Engineer: The target is a DUF5666 domain-containing protein: MSLPNLDRLVATKGTKLVNDTTEVTATIAGIFVLEDTVFTSIKVSGTDAKSTYITTPATAIKAGALITGQGVLFSGVKLTSGSVNLILG

The starting nanobody is: EVQLVESGGGLVQPGGSLRLSCAASGFTFSDYLMSWVRQAPGKGLEWIGTILPGGEIFYNPSLKSLVTISRDNSKNTLYLQMNSLRAEDTATYYCAANSVIVIAPGGPLFDYWGQGTTVTVSS

Predicted structure:
Amino acid sequence: MSLPNLDRLVATKGTKLVNDTTEVTATIAGIFVLEDTVFTSIKVSGTDAKSTYITTPATAIKAGALITGQGVLFSGVKLTSGSVNLILG
Amino acid sequence: EVQLVESGGGLVQPGGSLRLSCAASGFTFSDYLMSWVRQAPGKGLEWIGTILPGGEIFYNPSLKSLVTISRDNSKNTLYLQMNSLRAEDTATYYCAANSVIVIAPGGPLFDYWGQGTTVTVSS
Repeated sequence: MSLPNLDRLVATKGTKLVNDTTEVTATIAGIFVLEDTVFTSIKVSGTDAKSTYITTPATAIKAGALITGQGVLFSGVKLTSGSVNLILG
Repeated sequence: EVQLVESGGGLVQPGGSLRLSCAASGFTFSDYLMSWVRQAPGKGLEWIGTILPGGEIFYNPSLKSLVTISRDNSKNTLYLQMNSLRAEDTATYYCAANSVIVIAPGGPLFDYWGQGTTVTVSS
């Protein structure tokens, strides 16, 4: 009984801090929210899929949250505000 | 069958230090994200930090200078070391675990919670 993406979280290729509004394009296994954060986009295969992973996209996501693609790697992220660590895959 | 049991709380003077422990059972400890969260009287939950399955540790930036999280996988135990404690650090401190965090406006949702251990910082 193993969870999707668990081995990607354990065997990450490092992390990347994002604390500005510049879009980051990378292979992303997860997004860990460090400060309350509002996302502009969370991309899968180049297409914004934020609403798939965030039920209230206009509301800040609280510090301590982890966002995963549940078997899918993200291809990009852009913040409106806040700070996250990207767990690279 | 999953249990998280916090211990080590108590009364401490301002400027003091305290180490909290969280004994875990009923799941494969190394497969879960383990977190410390606190709730001051009359306040909402405040995330302190999380240790990932790979051993990386993320902290709330506002608390990073106060706290150190560690774990001992051979004992299935998570630790929180707190230093330079202030009256505003008075809270119930919870150990929490999850395999996947569901995003909600009110904060992270955890699969399992302990009952908490109370820390009172008072002269």

Where do they meet?

Analyst: Nanobody CDR2 and framework residues cover a largely hydrophobic target patch around Phe32, Leu34 and Ile87, while CDR3 reaches the target's Ile61 to Ile67 stretch. All structures and outcomes here are computed, not measured. Numbering is sequential along each chain and follows no antibody scheme.

Engineer: The first trial pairs A104K with G106A in CDR3. Ala104 has no steady contact, and Gly106 grazes target Lys62. Tell me if this compromises predicted binding.

Analyst: It doesn't; predicted binding strengthens, making this the current lead. The pose shifts, and Ala106 brushes target Tyr53, Ile61 and Ile67, while Lys104 finds no steady partner. Binder Val100 gains target Leu6 and Leu9, though other CDR3 packing is lost. Neither swap can be credited alone.

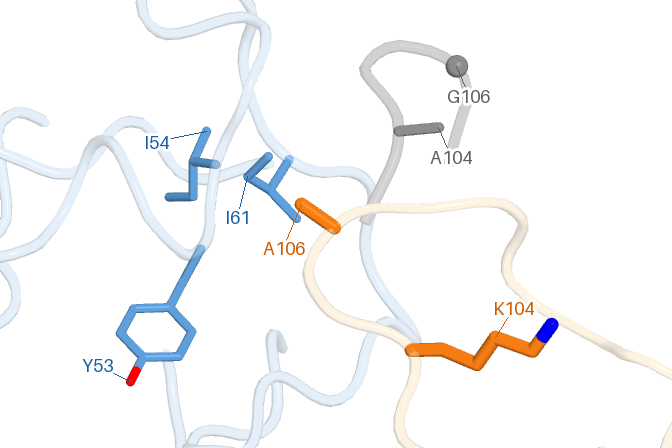
G106A and A104K near target Tyr53, Ile54 and Ile61, with old side chains gray, new ones orange and target residues blue. Only one of the repeated predictions is pictured each time, with dashes for its possible hydrogen bonds; the text follows the consensus of the predictions, so the two can differ.

Engineer: A106G removes the methyl group beside those three target residues. How does predicted affinity compare with the current lead?

Analyst: It matches closely, so Ala106 stays. Gly106 has no steady contact, suggesting those light touches contribute little.

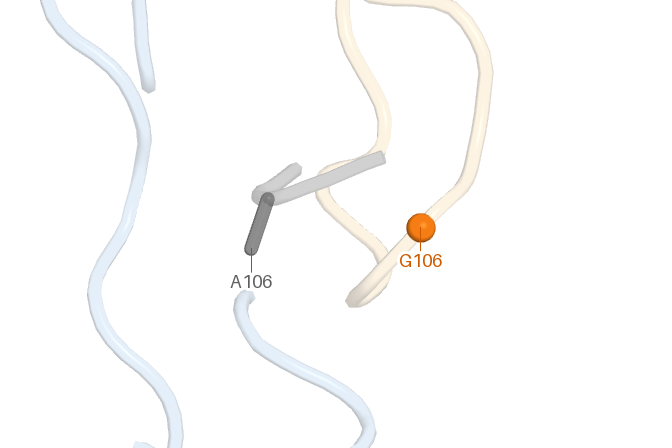
A106G, with no target residue close enough to draw.

Engineer: In CDR2, Glu56 grazes target Thr15. Is E56Q tolerated without loss of affinity?

Analyst: Yes, and predicted affinity even improves, so Gln56 is carried forward. It still only grazes Thr15, so contacts don't explain the gain. Removing a charge beside a hydrophobic patch may help.

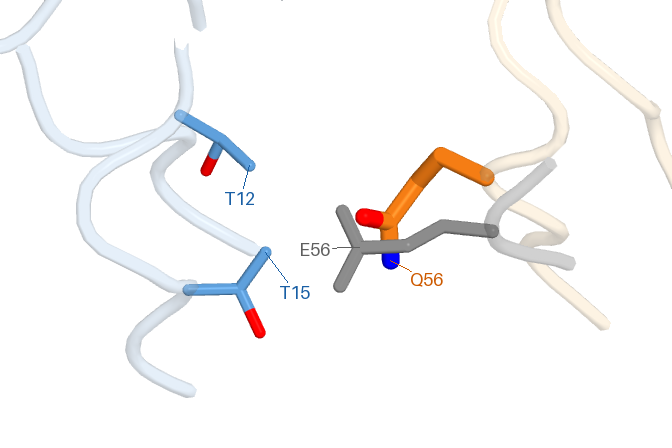
E56Q near target Thr12 and Thr15.

Engineer: In CDR3, Val102 brushes target Leu66, Thr68 and Gln70, and Pro105 rests against target Ile54, Ile61 and Ile67. Is V102T with P105G worse at binding?

Analyst: No, it is predicted to be equivalent, and neither swap is kept. Thr102 sits against target Gln70, Gly105 skims Thr56 and Ile61, and binder Lys104 hydrogen-bonds to the target's Thr52 backbone. The gains may offset the lost proline packing.

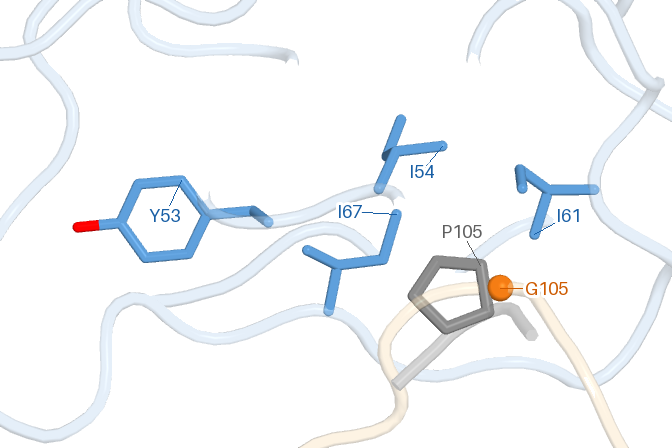
P105G near target Tyr53, Ile54, Ile61 and Ile67.

Engineer: CDR1 Leu33 lies against target Leu66, and CDR2 Thr50 against target Phe32. Tell me if L33I with T50Y compromises binding.

Analyst: Yes, predicted binding is severely compromised, and the pair is dropped. No reliable pose emerges. Tyrosine may be too bulky beside Phe32, but isoleucine could also contribute.

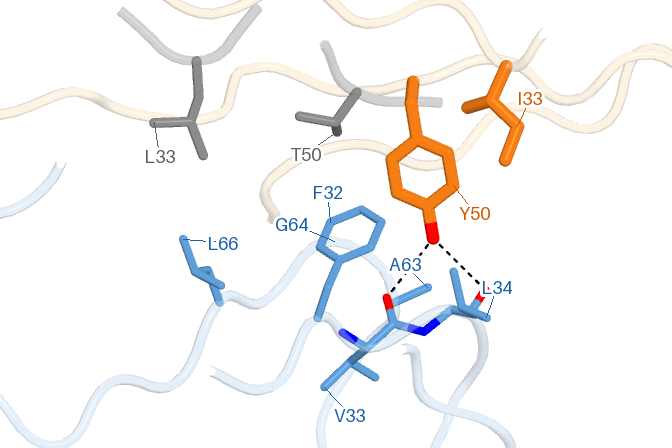
T50Y and L33I near target Phe32, Leu34 and Leu66.

Engineer: CDR2 Leu52 also leans on target Phe32. How does L52V compare with the current lead?

Analyst: It falls short in predicted affinity, so Leu52 stays. Valine hardly reaches Phe32, suggesting that length matters here as well as hydrophobicity.

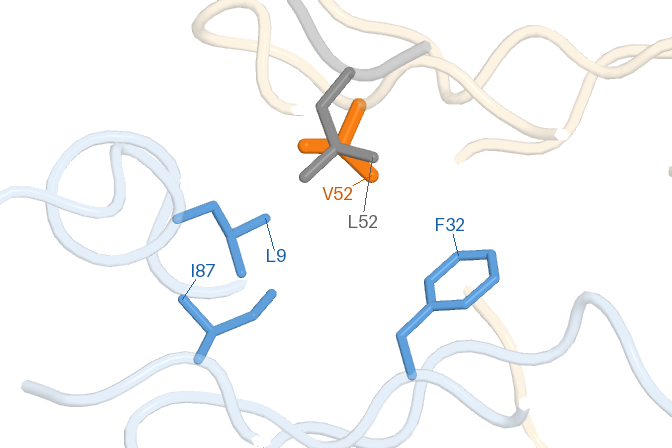
L52V near target Leu9, Phe32 and Ile87.

Engineer: CDR3 Val100 nestles against target Leu3 and Leu6. Is V100I tolerated?

Analyst: Yes, with predicted affinity essentially unchanged, and Val100 stays. Isoleucine keeps only the Leu3 contact, so its extra carbon seems to add nothing.

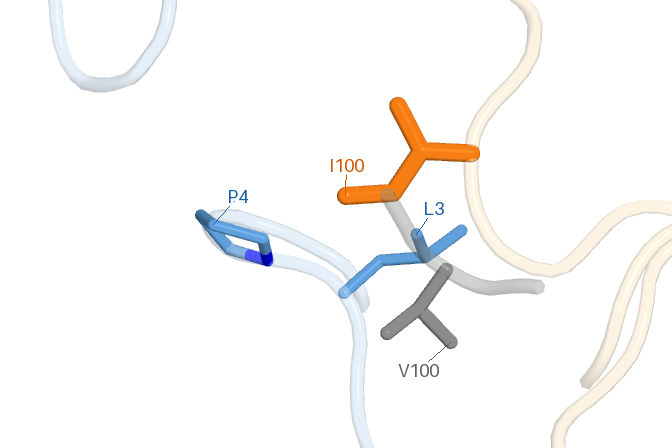
V100I near target Leu3 and Pro4.

Engineer: Next comes Q56L with P105G. Gln56 grazes target Thr15, while Pro105 rests on target Ile54, Ile61 and Ile67. Is this variant worse at binding?

Analyst: No, it is predicted to be better and becomes the current lead. Leu56 settles against target Val10, Ala11 and Ile87, while Gly105 just brushes Ile61. Binder Leu52 gains target Leu9, and binder Lys104 gains target Thr55. Leucine covering nonpolar surface is the likely reason, though it is not tested alone.

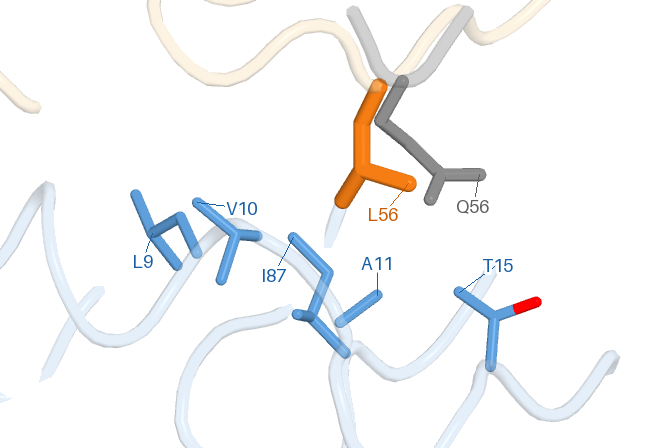
Q56L near target Val10, Ala11, Thr15 and Ile87.

Engineer: CDR2 Phe58 spans target Phe32, Leu34, Asn85 and Ile87, and CDR3 Ile103 meets target Gln70. Tell me if F58I with I103V compromises binding.

Analyst: Yes, predicted binding drops sharply, and both are discarded. Ile58 retains only Phe32, Val103 skims target Tyr53, Thr55 and Leu66, and binder Pro61 loses target Glu35. Losing the broad ring probably hurts, but either swap could be responsible.

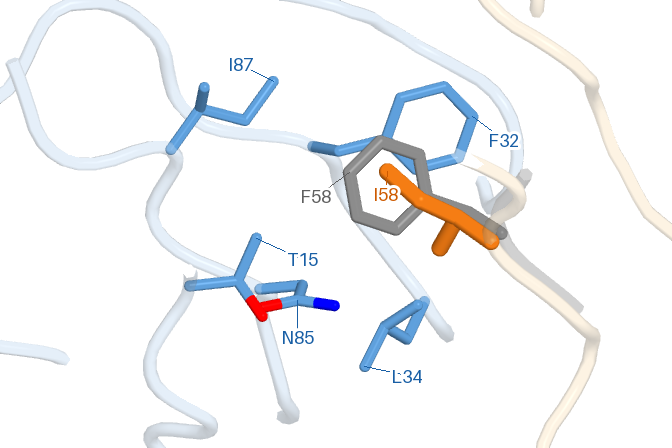
F58I near target Phe32, Leu34, Asn85 and Ile87.

Engineer: Binder Val102 now brushes target Leu66, Ile67 and Thr68. How does V102I compare?

Analyst: It closely matches the current lead in predicted affinity and is not kept. Ile102 reaches target Gln70, a polar partner that may offer little reward for added hydrocarbon.

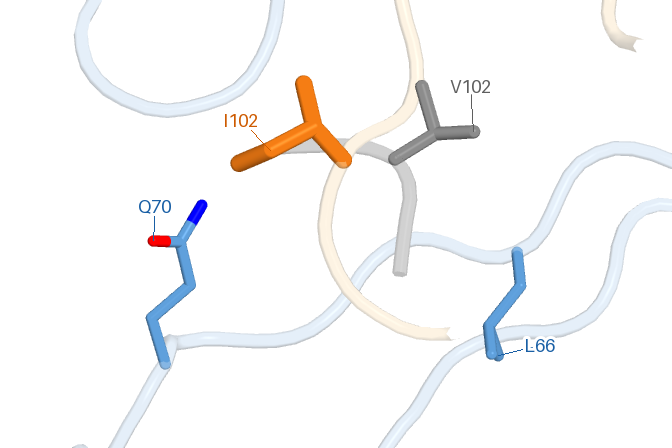
V102I near target Leu66 and Gln70.

Engineer: CDR3 Leu109 lies over target Gly64 and Ala65. Is L109F tolerated?

Analyst: Yes, computed affinity is about the same, and Leu109 stays. Phenylalanine finds no steady contact, but binder Pro108 gains target Lys62, perhaps compensating.

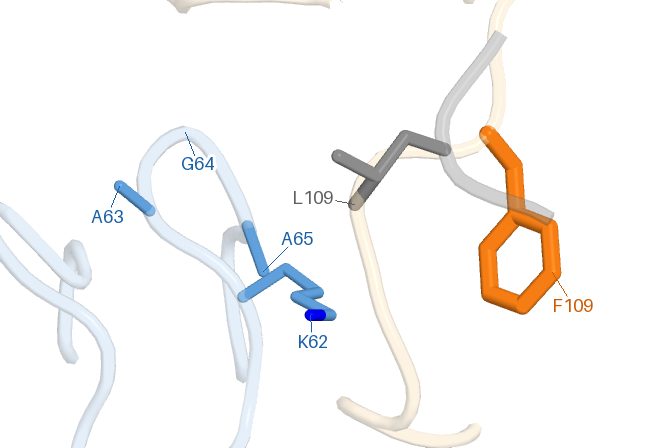
L109F near target Lys62, Ala63, Gly64 and Ala65.

Engineer: Binder Lys104 rests against target Thr55. Is the K104A variant worse at binding?

Analyst: No, it is modelled as equivalent, and Lys104 stays. Ala104 grazes target Thr56, which gains a hydrogen bond with the binder's Gly105 backbone, while binder Leu109 loses target Ala65. Lysine appears dispensable in this design.

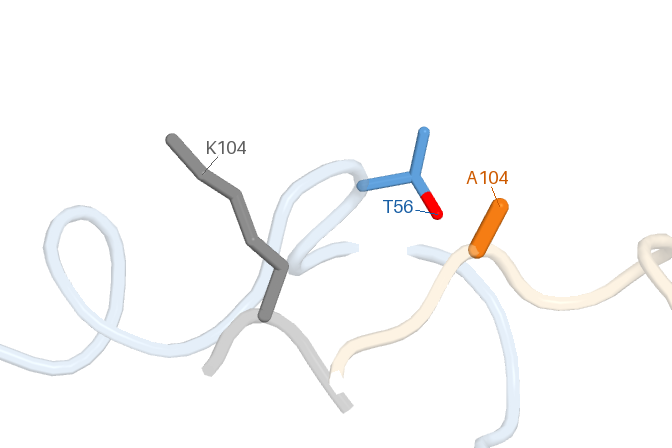
K104A near target Thr56.

Engineer: Binder Phe58 covers target Phe32, Leu34, Asn85 and Ile87, and Gly105 brushes target Ile61. Tell me if F58N with G105A compromises binding.

Analyst: No, predicted binding is intact, though the current lead stands. Asn58 keeps Phe32 and Leu34 and hydrogen-bonds to Asn85, while Ala105 fits against target Ile54, Ile61 and Ile67. These contacts may offset losing the ring, along with Leu52's packing against target Leu9 and Lys104's against target Thr55.

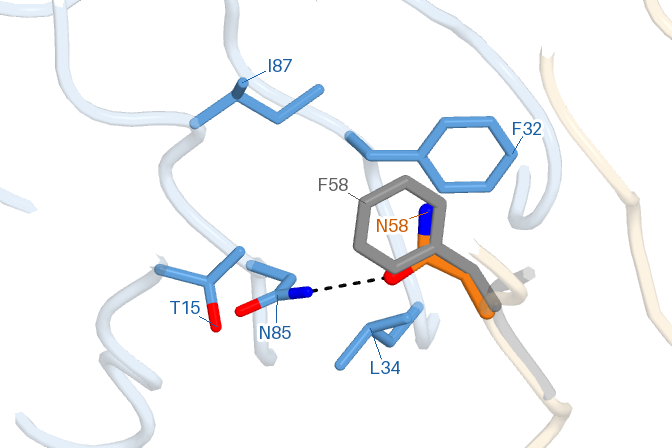
F58N near target Phe32, Leu34, Asn85 and Ile87.

Engineer: F58R alone replaces the same ring on the same patch. How does it compare?

Analyst: It falls far short in predicted affinity and is dropped. There is no dependable pose to inspect, but a long, charged side chain probably suits this mostly nonpolar surface poorly.

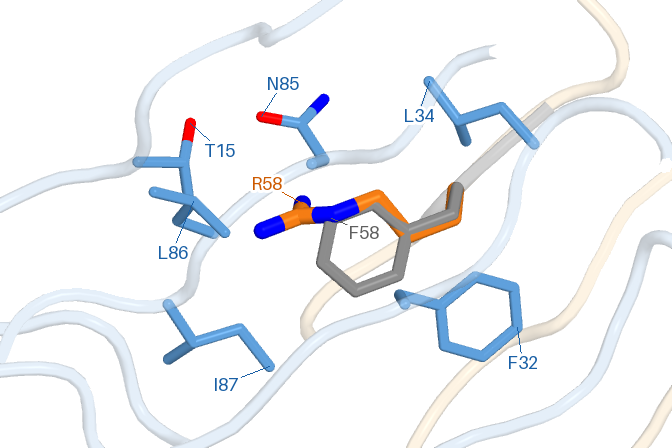
F58R laid onto the earlier pose, near target Phe32, Leu34, Asn85 and Ile87.

Engineer: The next trial replaces that ring through F58E and adds G54P in CDR2, where Gly54 grazes target Val10. Is the pair tolerated?

Analyst: No, predicted affinity falls, and neither is kept. Pro54 presses against target Leu9 and Val10. Glu58 keeps target Phe32 and hydrogen-bonds to Asn85 but loses Leu34 and Ile87, and binder Leu56 loses target Ala11. Burying a charge may be costly, though proline's effect is not separated.

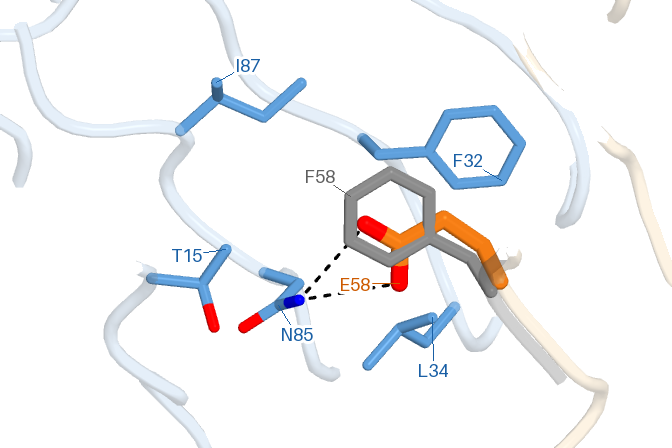
F58E near target Phe32, Leu34, Asn85 and Ile87.

Engineer: Binder Lys104 meets target Thr55, and Ala106 now has no steady partner. Is K104A with A106G worse at binding?

Analyst: No, the prediction is equivalent, and the current lead stands. Ala104 skims target Thr55 and Ile61, and Gly106 has no lasting contact. Neither original side chain seems essential.

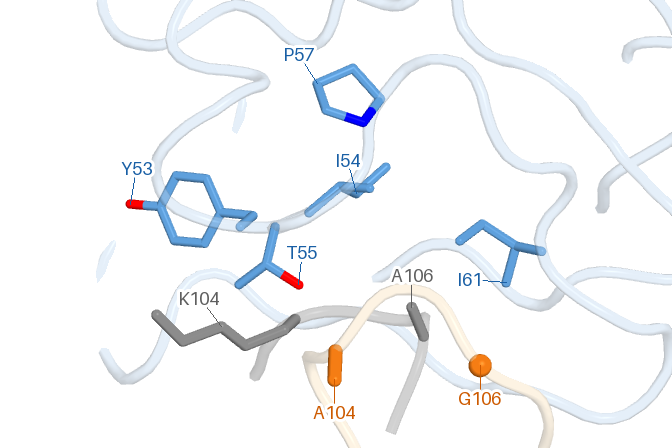
K104A and A106G near target Tyr53, Thr55 and Ile61.

Engineer: Tell me if K104A with G105S compromises binding, given that Lys104 leans on target Thr55 and Gly105 brushes target Ile61.

Analyst: No, predicted binding is about the same, and neither is kept. Ala104's backbone hydrogen-bonds to target Tyr53 and Thr55, and the residue tucks against Ile61 and Ile67. Ser105 makes only light contacts, and binder Leu52 loses target Leu9. The new hydrogen bonds may merely replace bonds to water.

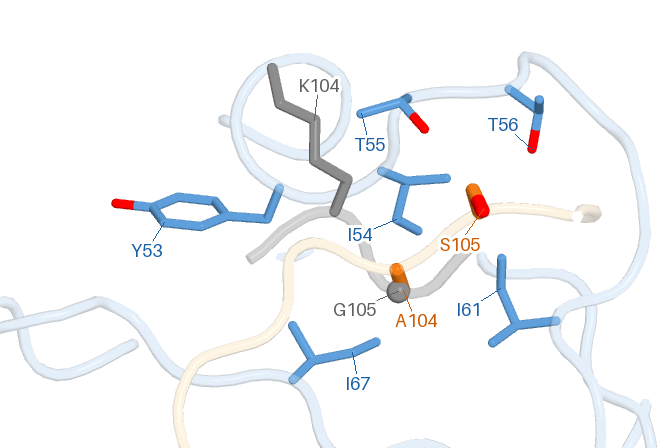
K104A and G105S near target Tyr53, Thr55, Ile61 and Ile67.

Engineer: Binder Leu33 meets target Leu66, and Leu56 covers target Val10, Ala11 and Ile87. How does L33I with L56V compare?

Analyst: It falls short in predicted affinity and is dropped. Ile33 only grazes Leu66, and Val56 only target Thr15. Binder Leu52 loses target Leu9 and Phe32, and Lys104 loses target Thr55. Both new side chains branch close to the backbone and probably lack leucine's reach, though their effects cannot be separated.

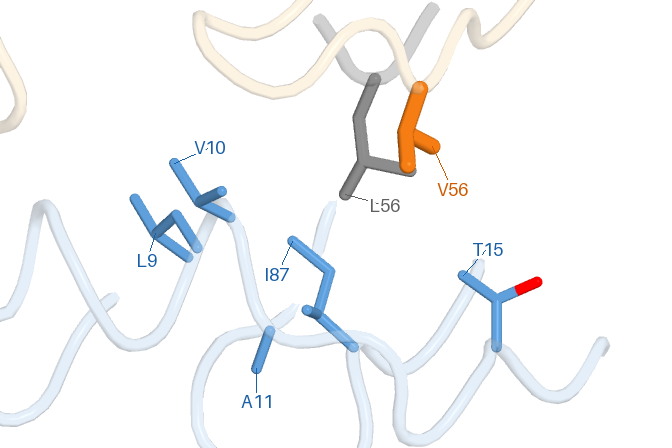
L56V near target Val10, Ala11, Thr15 and Ile87.

Engineer: Which design is best overall?

Analyst: The one from the Q56L and P105G trial, which differs from the start by E56L, A104K, P105G and G106A. Its predicted binding is far better than the start's, with moderate confidence in the interface. Its sequence is: EVQLVESGGGLVQPGGSLRLSCAASGFTFSDYLMSWVRQAPGKGLEWIGTILPGGLIFYNPSLKSLVTISRDNSKNTLYLQMNSLRAEDTATYYCAANSVIVIKGAGPLFDYWGQGTTVTVSS

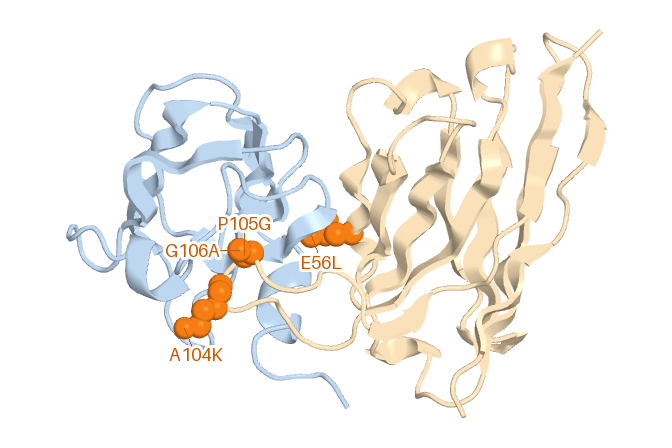
The final complex, with the target pale blue, the binder pale orange and side chains that differ from the start as orange spheres.

Engineer: What does this target want from a binder?

Analyst: The predictions favor hydrophobic coverage of target Phe32, Leu34 and Ile87, extending to Leu9, Val10 and Ala11. CDR2 supplies it through leucines at 52 and 56 and phenylalanine at 58, where asparagine also holds up when paired with G105A. Binder Trp47 and Pro61 contact the same area but are never varied, while Thr50 meets target Phe32 and Leu33 meets target Leu66.

The predictions disfavor valine at 52 and arginine at 58. Paired swaps also caution against glutamate or isoleucine at 58, valine at 56 or 103, tyrosine at 50 and isoleucine at 33. At 56, uncharged glutamine fares better than glutamate. CDR3 positions 100, 102, 104 to 106 and 109 are more forgiving, and extra contacts there do not reliably improve predicted binding.